Engineer: The target is a DP-EP family protein from Oxalobacteraceae: MSKLTASTQFLNVLVQVKPGTKPGTQYTVQTAPAIPYVTQPDTVINYQIYDTSGFDIVFTGVTVVPADNDQLSPASVSISGKQLTFTDANTKSITFNIILNFKDKDGVEFSHDPQIQNDPQS

The starting design is a 73-residue minibinder: QELGYDDYDPSKGDYDFMFIYKQHLGLNSPEVILQKQRQFRQWALETLGVPAENVRFRVDKKENTLYVYMKLN

Structure prediction before any mutation:
């Protein structure tokens, strides 16, 4: 352990996809945690599709608002489509709105709009 | 964990996943770079089930960037 070297924070966010419960909504998405809380500089954030209720769901990307922020890196999606990874500099205390984009095996696209909360002073 | 400092050339790489890790505090010493590589290997093993030997790194000191490559499953 080094008292001068910050350890890397890794936040693994589990993604669950279920059938939608409202008309016109084919899927609903929940994440655990619902809002990742970033407390270290240069944190790795990994969204992992954990349970899709038997459906074949993959990530297709992420949209960040604002797109030109200086905190979140470009995201990467694994070849399997089950991991979406980016990093967060966490040098500013802000809350991001992001849009996680998905598709099923038939090409049906859907999204989930979670938040990410930075806390650079912790 | 016991794998040493890595600076991988992915031009013929066999990897399933790559992401970009930019270190705003600097990535300028071999000791810091190795520490980060160890942390990423540990995380990949514990969270993704990826053996440490399947996690490779390309180092860009000018940009304070670590490119992380993985062969998943």
């Amino acid at each position: 352990m080094s008292k001068l070297t910050a350890s890397t924070q890794f936040l693994n966010v589990l993604v669950q996809v279920k059938p939608g419960t409202k008309p016109g909504t084919q899927y609903t998405v929940q994440t655990a945690p619902a809002i990742p809380y970033v407390t270290q500089p240069d944190t790795v954030i990994n969204y992992q599709i954990y349970d899709t209720s038997g459906f074949d769901i993959v990530f297709t990307g992420v949209t960040v608002v604002p797109a030109d922020n200086d905190q979140l890196s470009p995201a990467s999606v694994s070849i399997s489509g089950k991991q979406l990874t980016f990093t967060d500099a966490n040098t500013k205390s802000i809350t991001f709105n992001i849009i996680l984009n998905f598709k099923d095996k038939d090409g049906v696209e859907f999204s989930h709009d979670p938040q990410i909360q930075n806390d650079p002073q912790s | 964990q016991e794998l040493g400092y890595d600076d991988y050339d992915p031009s013929k790489g066999d990897y399933d996943f790559m992401f970009i890790y930019k270190q705003h505090l600097g990535l300028n010493s071999p000791e810091v770079i190795l520490q980060k590589q160890r942390q990423f290997r540990q995380w990949a093993l514990e969270t993704l089930g990826v053996p440490a030997e399947n996690v490779r790194f390309r180092v860009d000191k000018k940009e304070n960037t670590l490119y992380v490559y993985m062969k998943l499953n």

Where do they meet?

Analyst: The binder's first strand runs along target residues Ser76 to Ile79 and reaches Thr85 and Thr87. The following loop meets target Asp42, while the first helix covers target Thr8, Phe10, Val44 and their neighbours. None of these binders has been made or tested, so structures and binding outcomes alike are predictions.

Engineer: Would the p.Lys22Leu variant be preferred over the starting design?

Analyst: No, it is predicted to bind far worse. Binder Lys22 only grazes target Asp42, yet with leucine no reliable binding arrangement emerges. Losing a positive charge near that acid may be the cost. The starting design remains the incumbent.

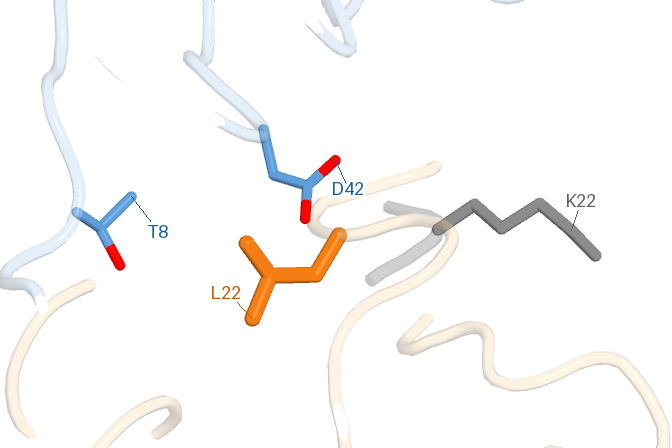
The p.Lys22Leu edit overlaid on the earlier pose, with the old side chain gray, the new one orange, and target Thr8 and Asp42 blue. Only one of the repeated predictions is pictured each time, with dashes for its possible hydrogen bonds; the text goes by what most predictions agree on, which may be fewer bonds.

Engineer: Would the binder bind better or worse after p.Ile20Val and p.Gln23Val?

Analyst: Better, by prediction, and this becomes the incumbent. Before and after, binder strand position 20 lightly touches target Ser73 and Thr87, and loop position 23 brushes target Asp42. The contacts neither explain the gain nor single out an edit.

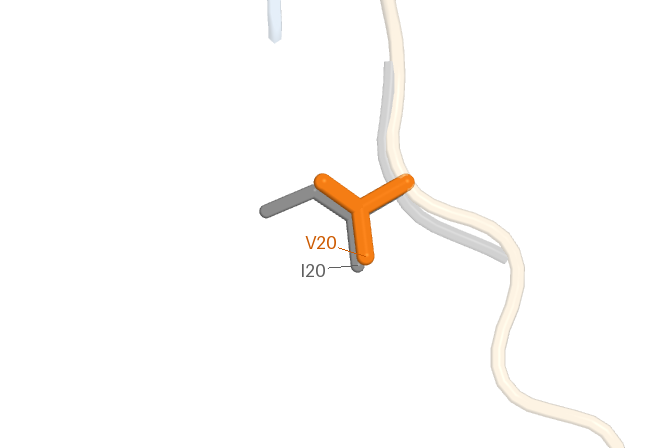
The p.Ile20Val edit, with no target residue close enough to draw.

Engineer: Does the p.Val32Leu variant retain less affinity than the incumbent?

Analyst: No, it is predicted to hold more, so the edit stays. Binder Val32 skims target Leu4, whereas leucine makes no lasting contact. Leucine generally suits a helix better than valine, so the benefit may lie within the binder.

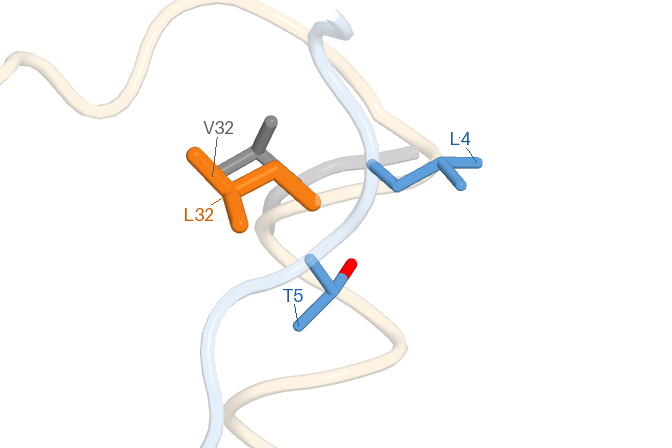
The p.Val32Leu edit near target Leu4 and Thr5.

Engineer: What does p.Tyr21Glu do to the strength of the complex?

Analyst: It greatly weakens the modelled complex and is dropped. Tyr21, on the binder strand, hydrogen-bonds to the backbone of target Asp42 and rests against Asp42, Val44 and Thr87. The variant has no dependable pose, plausibly because glutamate removes the ring and puts one acid beside another.

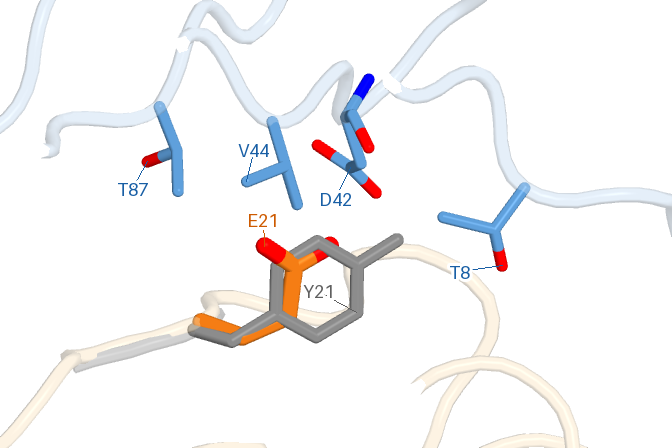
The p.Tyr21Glu edit overlaid on the earlier pose, with target Thr8, Asp42, Val44 and Thr87.

Engineer: What happens to binding with p.Thr47Ile and p.Leu48His?

Analyst: It is predicted to fall sharply, so the incumbent stands. On the binder helix, Ile47 leans on target Asn12 as threonine does. His48 settles against target Gln83, where leucine lightly touches Asn12, Asn46, Gln48 and Gln83. These small shifts don't account for the loss.

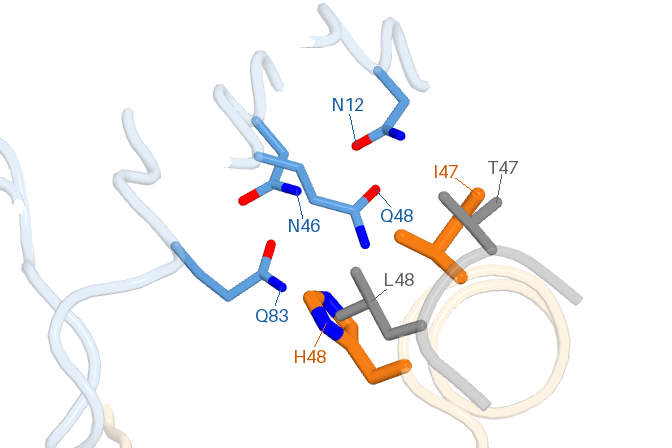
The p.Leu48His and p.Thr47Ile edits with target Asn12, Asn46, Gln48 and Gln83.

Engineer: Would a variant with p.Val20Ile and p.Val23Gln be preferred for engaging the target?

Analyst: No, the incumbent is predicted to bind better and keeps both valines. The restored residues have the same faint contacts with target Thr87 and Asp42, and binder Lys36 even gains a hydrogen bond to the backbone of target Ala6. The preference agrees with the earlier comparison but remains unexplained.

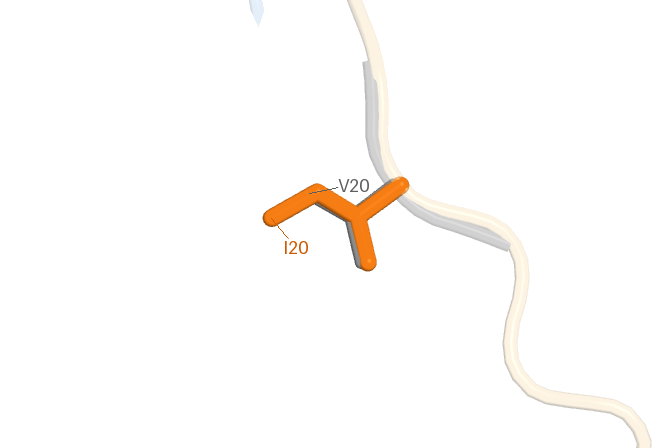
The p.Val20Ile edit, with no target residue near enough to show.

Engineer: Does the variant with p.Tyr15Met and p.Gln39His retain less affinity?

Analyst: Yes, far less in the prediction, and neither edit stays. Binder loop residue Tyr15 grazes target Ile79, while helix residue Gln39 hydrogen-bonds to target Thr8 and the Ala6 backbone and lies against Phe10. The variant cannot be placed with confidence. Histidine may not reproduce glutamine's bonds, though either edit could be responsible.

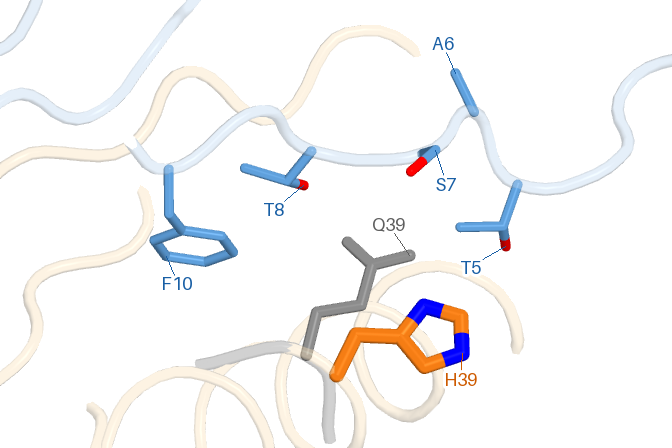
The p.Gln39His edit overlaid on the earlier pose, with target Ala6, Ser7, Thr8 and Phe10.

Engineer: What do p.Tyr21Met and p.Leu25Phe do to the strength of the complex?

Analyst: They are predicted to weaken it greatly and are set aside. Binder Met21 still meets target Asp42 and Thr87 but loses tyrosine's hydrogen bond and its contact with target Val44. Loop position 25 gives up a faint touch on target Asp42.

Elsewhere, binder Phe17 leaves target Thr85, while binder Val20, Leu32 and Leu48 engage target Ser73, Ala6 and Gln83, respectively. Those gains apparently cannot compensate. Losing tyrosine is a plausible cause, though it isn't isolated here.

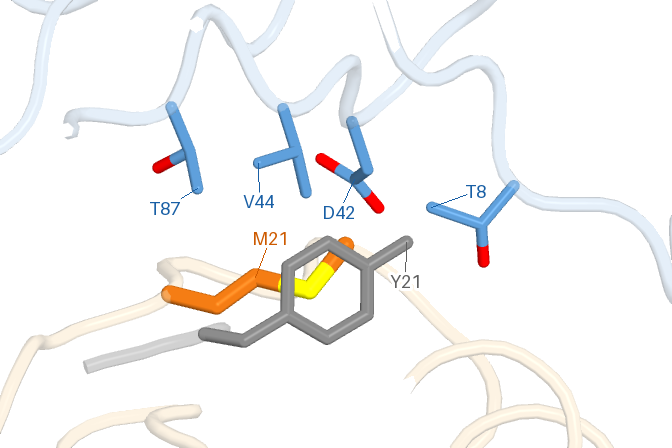
The p.Tyr21Met edit with target Thr8, Asp42, Val44 and Thr87.

Engineer: What happens to binding with p.Glu31Asn and p.Leu48Glu?

Analyst: Computed binding drops steeply, so the incumbent stays. On the binder helix, Glu31 has no steady partner, and Leu48 sits loosely by target Asn12, Asn46, Gln48 and Gln83. The variant finds no convincing fit. A charge at 48 may be unwelcome, but the pair leaves that open.

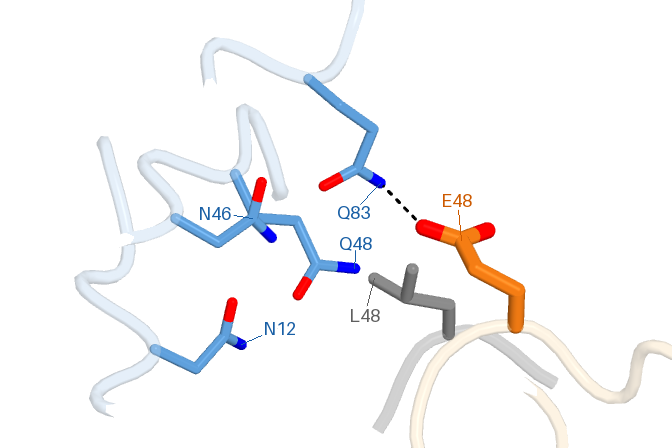
The p.Leu48Glu edit with target Asn12, Asn46, Gln48 and Gln83.

Engineer: Would the p.Phe17Gln variant be preferred over the incumbent?

Analyst: Yes, it is predicted to bind better and takes over. Phe17, on the binder strand, lies across target Ser76, Val77, Ser78, Gln83 and Thr85. Glutamine keeps the Ser78 contact and hydrogen-bonds to Thr85 and the Ser76 backbone, so its amide seems to suit this largely polar patch.

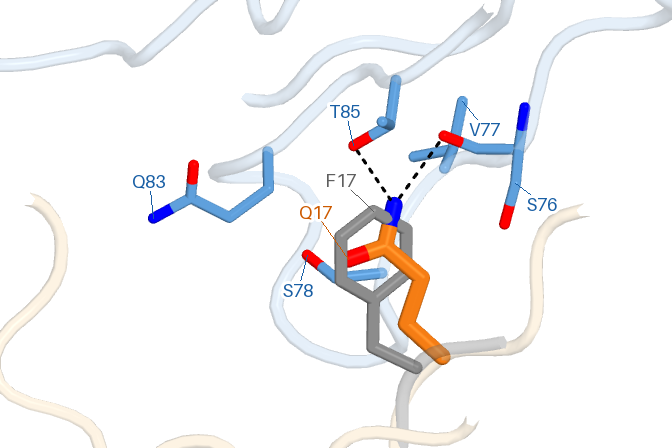
The p.Phe17Gln edit with target Ser76, Val77, Ser78, Gln83 and Thr85.

Engineer: Would the binder bind better or worse after p.Val20Ala and p.His24Arg?

Analyst: Far worse, by prediction, and the variant is discarded. Binder Val20 only skims target Ser73 and Thr87. His24, in the binder loop, hydrogen-bonds to target Asp42 through both backbone and side chain and also touches Ala89. No trustworthy pose remains. Arginine's charge might suit Asp42, but its length may spoil the fit.

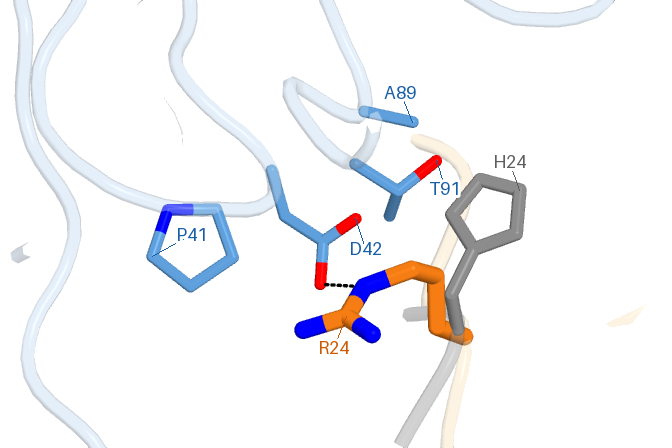
The p.His24Arg edit with target Pro41, Asp42, Ala89 and Thr91.

Engineer: Does the variant with p.Gln17Met and p.Val20Ala retain less affinity?

Analyst: No, it is predicted to hold more and becomes the incumbent. Binder Met17 trades glutamine's hydrogen bonds for packing across target Ser76, Val77, Ser78, Gln83, Leu84 and Thr85, while Ala20 just brushes target Thr87. Binder Tyr21 shifts from target Thr87 to Thr8, binder Asp16 loses its packing against target Ile79, and binder Gln39 loses a bond to the target's Thr8 backbone.

Flexible methionine may mould to the patch, though the edits share the credit. Since Ala20 is tolerated here, Arg24 looks the likelier problem in the previous variant.

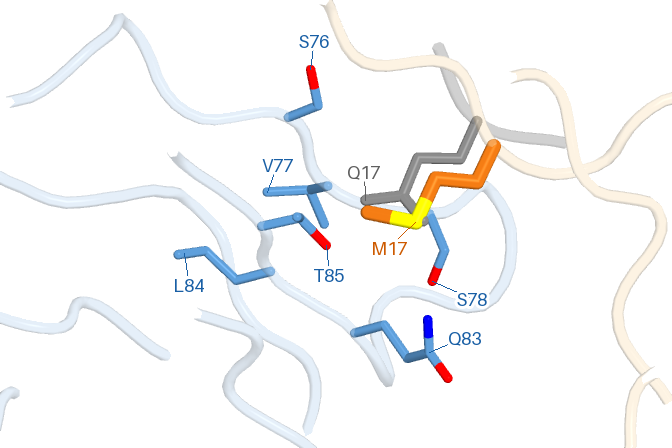
The p.Gln17Met edit with target Ser76 to Ser78 and Gln83 to Thr85.

Engineer: What do p.Glu31Asp and p.Trp43Gln do to the strength of the complex?

Analyst: They severely weaken the predicted complex, and neither is kept. In the incumbent's helix, Glu31 now rests on target Leu4, and Trp43 covers target Phe10 and Asn46. The variant's placement is uncertain. Losing the broad aromatic ring could explain that, although shortening residue 31 may contribute.

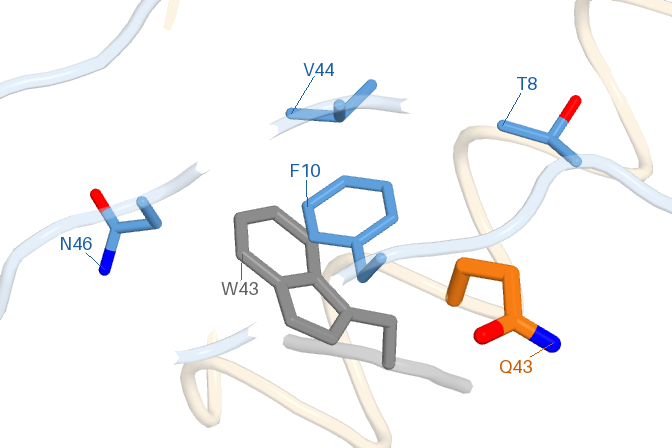
The p.Trp43Gln edit with target Thr8, Phe10, Val44 and Asn46.

Engineer: What happens to binding in the p.Leu48Lys variant?

Analyst: It is expected to fall a long way, so leucine stays. Binder Leu48 sits against target Gln83, and lysine leaves no well-defined complex. Together with the histidine and glutamate variants, this suggests the position needs a nonpolar side chain despite its polar neighbours, perhaps to support the binder's own fold.

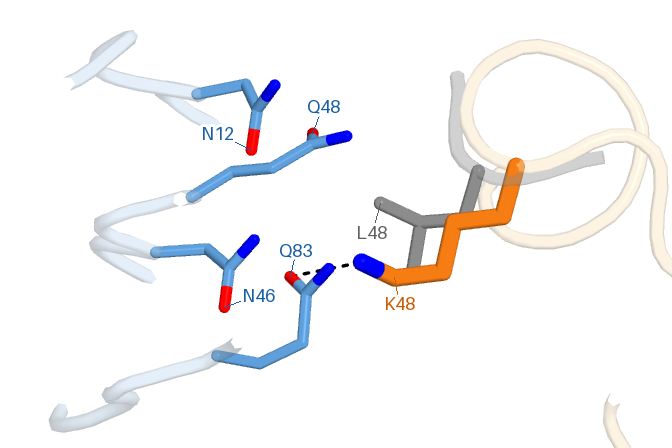
The p.Leu48Lys edit with target Asn12, Asn46, Gln48 and Gln83.

Engineer: Would the p.Phe40Asp variant be preferred for engaging the target?

Analyst: No, the incumbent is predicted to bind far better and remains. Phe40, on the binder helix, presses against target Phe10 and Val44. Aspartate yields no reliable pose, probably because a short, charged group covers that hydrophobic patch poorly and is costly to bury.

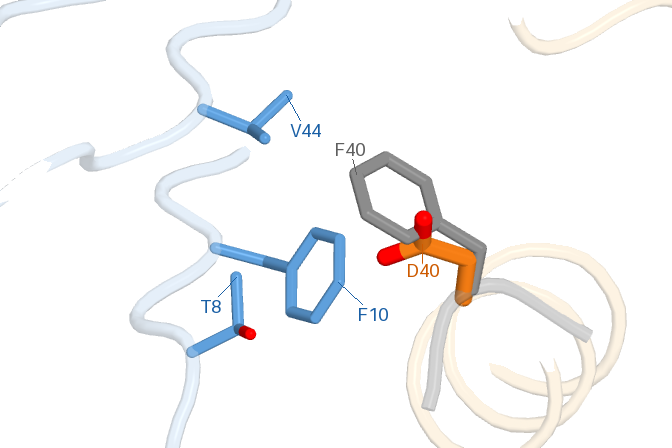
The p.Phe40Asp edit overlaid on the earlier pose, with target Thr8, Phe10 and Val44.

Engineer: Would the binder bind better or worse after p.Gln35Trp and p.Gln39Met?

Analyst: Far worse in the prediction, so both are dropped. On the binder helix, Trp35 makes fuller contact with target Ala6 than glutamine does. Met39 lies against target Ser7, Thr8 and Phe10 but loses the hydrogen bonds to Thr8 and the Ala6 backbone. Packing may be no substitute for those bonds, though tryptophan's bulk could also hurt.

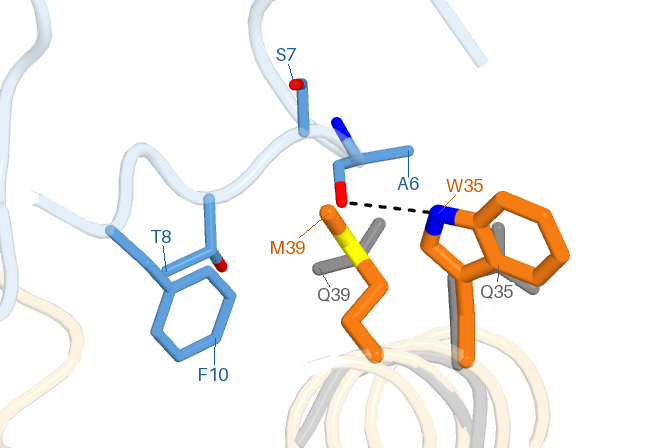
The p.Gln39Met and p.Gln35Trp edits with target Ala6, Ser7, Thr8 and Phe10.

Engineer: Does the p.Lys36His variant retain less affinity than the incumbent?

Analyst: Yes, its predicted affinity is much lower, and lysine stays. Lys36 reaches from the binder helix to hydrogen-bond with target Thr8. With histidine the binder has no clear placement, possibly because the shorter, mostly neutral side chain cannot maintain that bond.

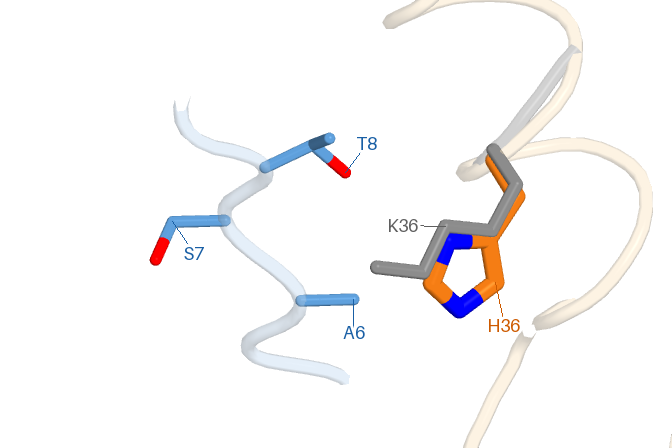
The p.Lys36His edit overlaid on the earlier pose, with target Ala6, Ser7 and Thr8.

Engineer: What do p.Leu32Val and p.Phe40His do to the strength of the complex?

Analyst: They are predicted to weaken it greatly, and the incumbent holds. Binder Leu32 grazes target Ala6, and binder Phe40 covers target Phe10 and Val44, but the variant has no credible pose. Both edits may cost something, since one undoes an earlier gain and the other puts a polar ring on a hydrophobic patch.

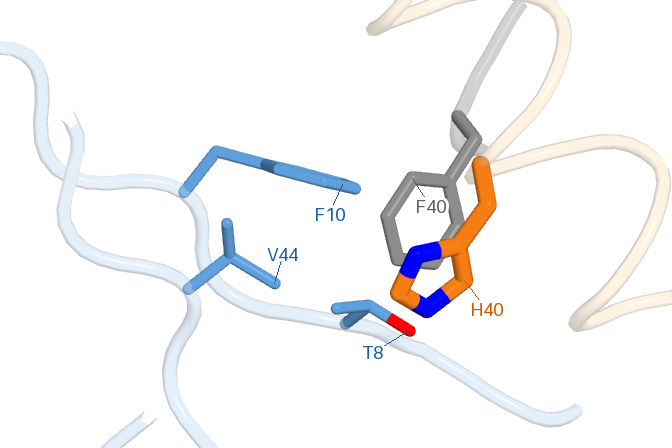
The p.Phe40His edit with target Thr8, Phe10 and Val44.

Engineer: Which design comes out best overall?

Analyst: The one carrying p.Phe17Met, p.Ile20Ala, p.Gln23Val and p.Val32Leu, which is predicted to bind far better than the start, with a confidently modelled interface: QELGYDDYDPSKGDYDMMFAYKVHLGLNSPELILQKQRQFRQWALETLGVPAENVRFRVDKKENTLYVYMKLN

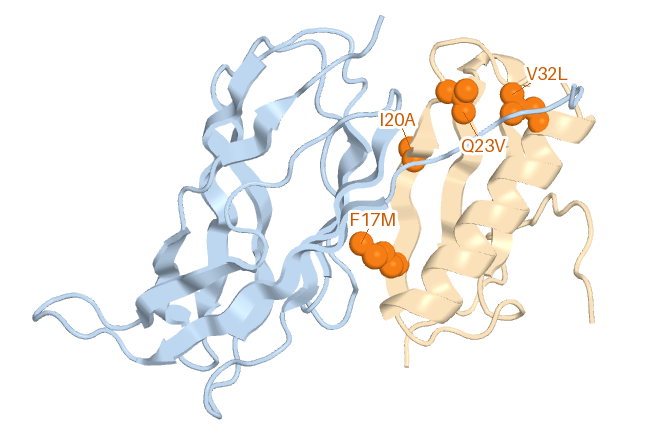
The final complex, with the target pale blue, the binder pale orange, and side chains that differ from the start as orange spheres.

Engineer: What does this target want from a binder?

Analyst: The predictions favor a binder strand whose backbone, at Asp16 and Met18, hydrogen-bonds to target Ile79 and Ser76, with binder Phe19 against target Thr85. At binder position 17 they favor a flexible side chain: glutamine over phenylalanine, then methionine when paired with Ala20. Around target Asp42, they favor the hydrogen-bonding rings of binder Tyr21 and His24, with positive Lys22 nearby.

On the binder helix, they favor aromatic Phe40 and Trp43 over target Phe10, Val44 and Asn46, long hydrogen-bond donors at Lys36 and Gln39 for target Thr8, and nonpolar Leu48 beside target Gln83. Binder Leu32, and Val23 alongside a smaller residue at 20, are also preferred despite little target contact.

They disfavor acids at binder positions 21 and 40, leucine at 22, histidine at 36 and lysine at 48. Replacing binder His24, Gln39 or Trp43 also looks risky, although that evidence comes only from paired edits.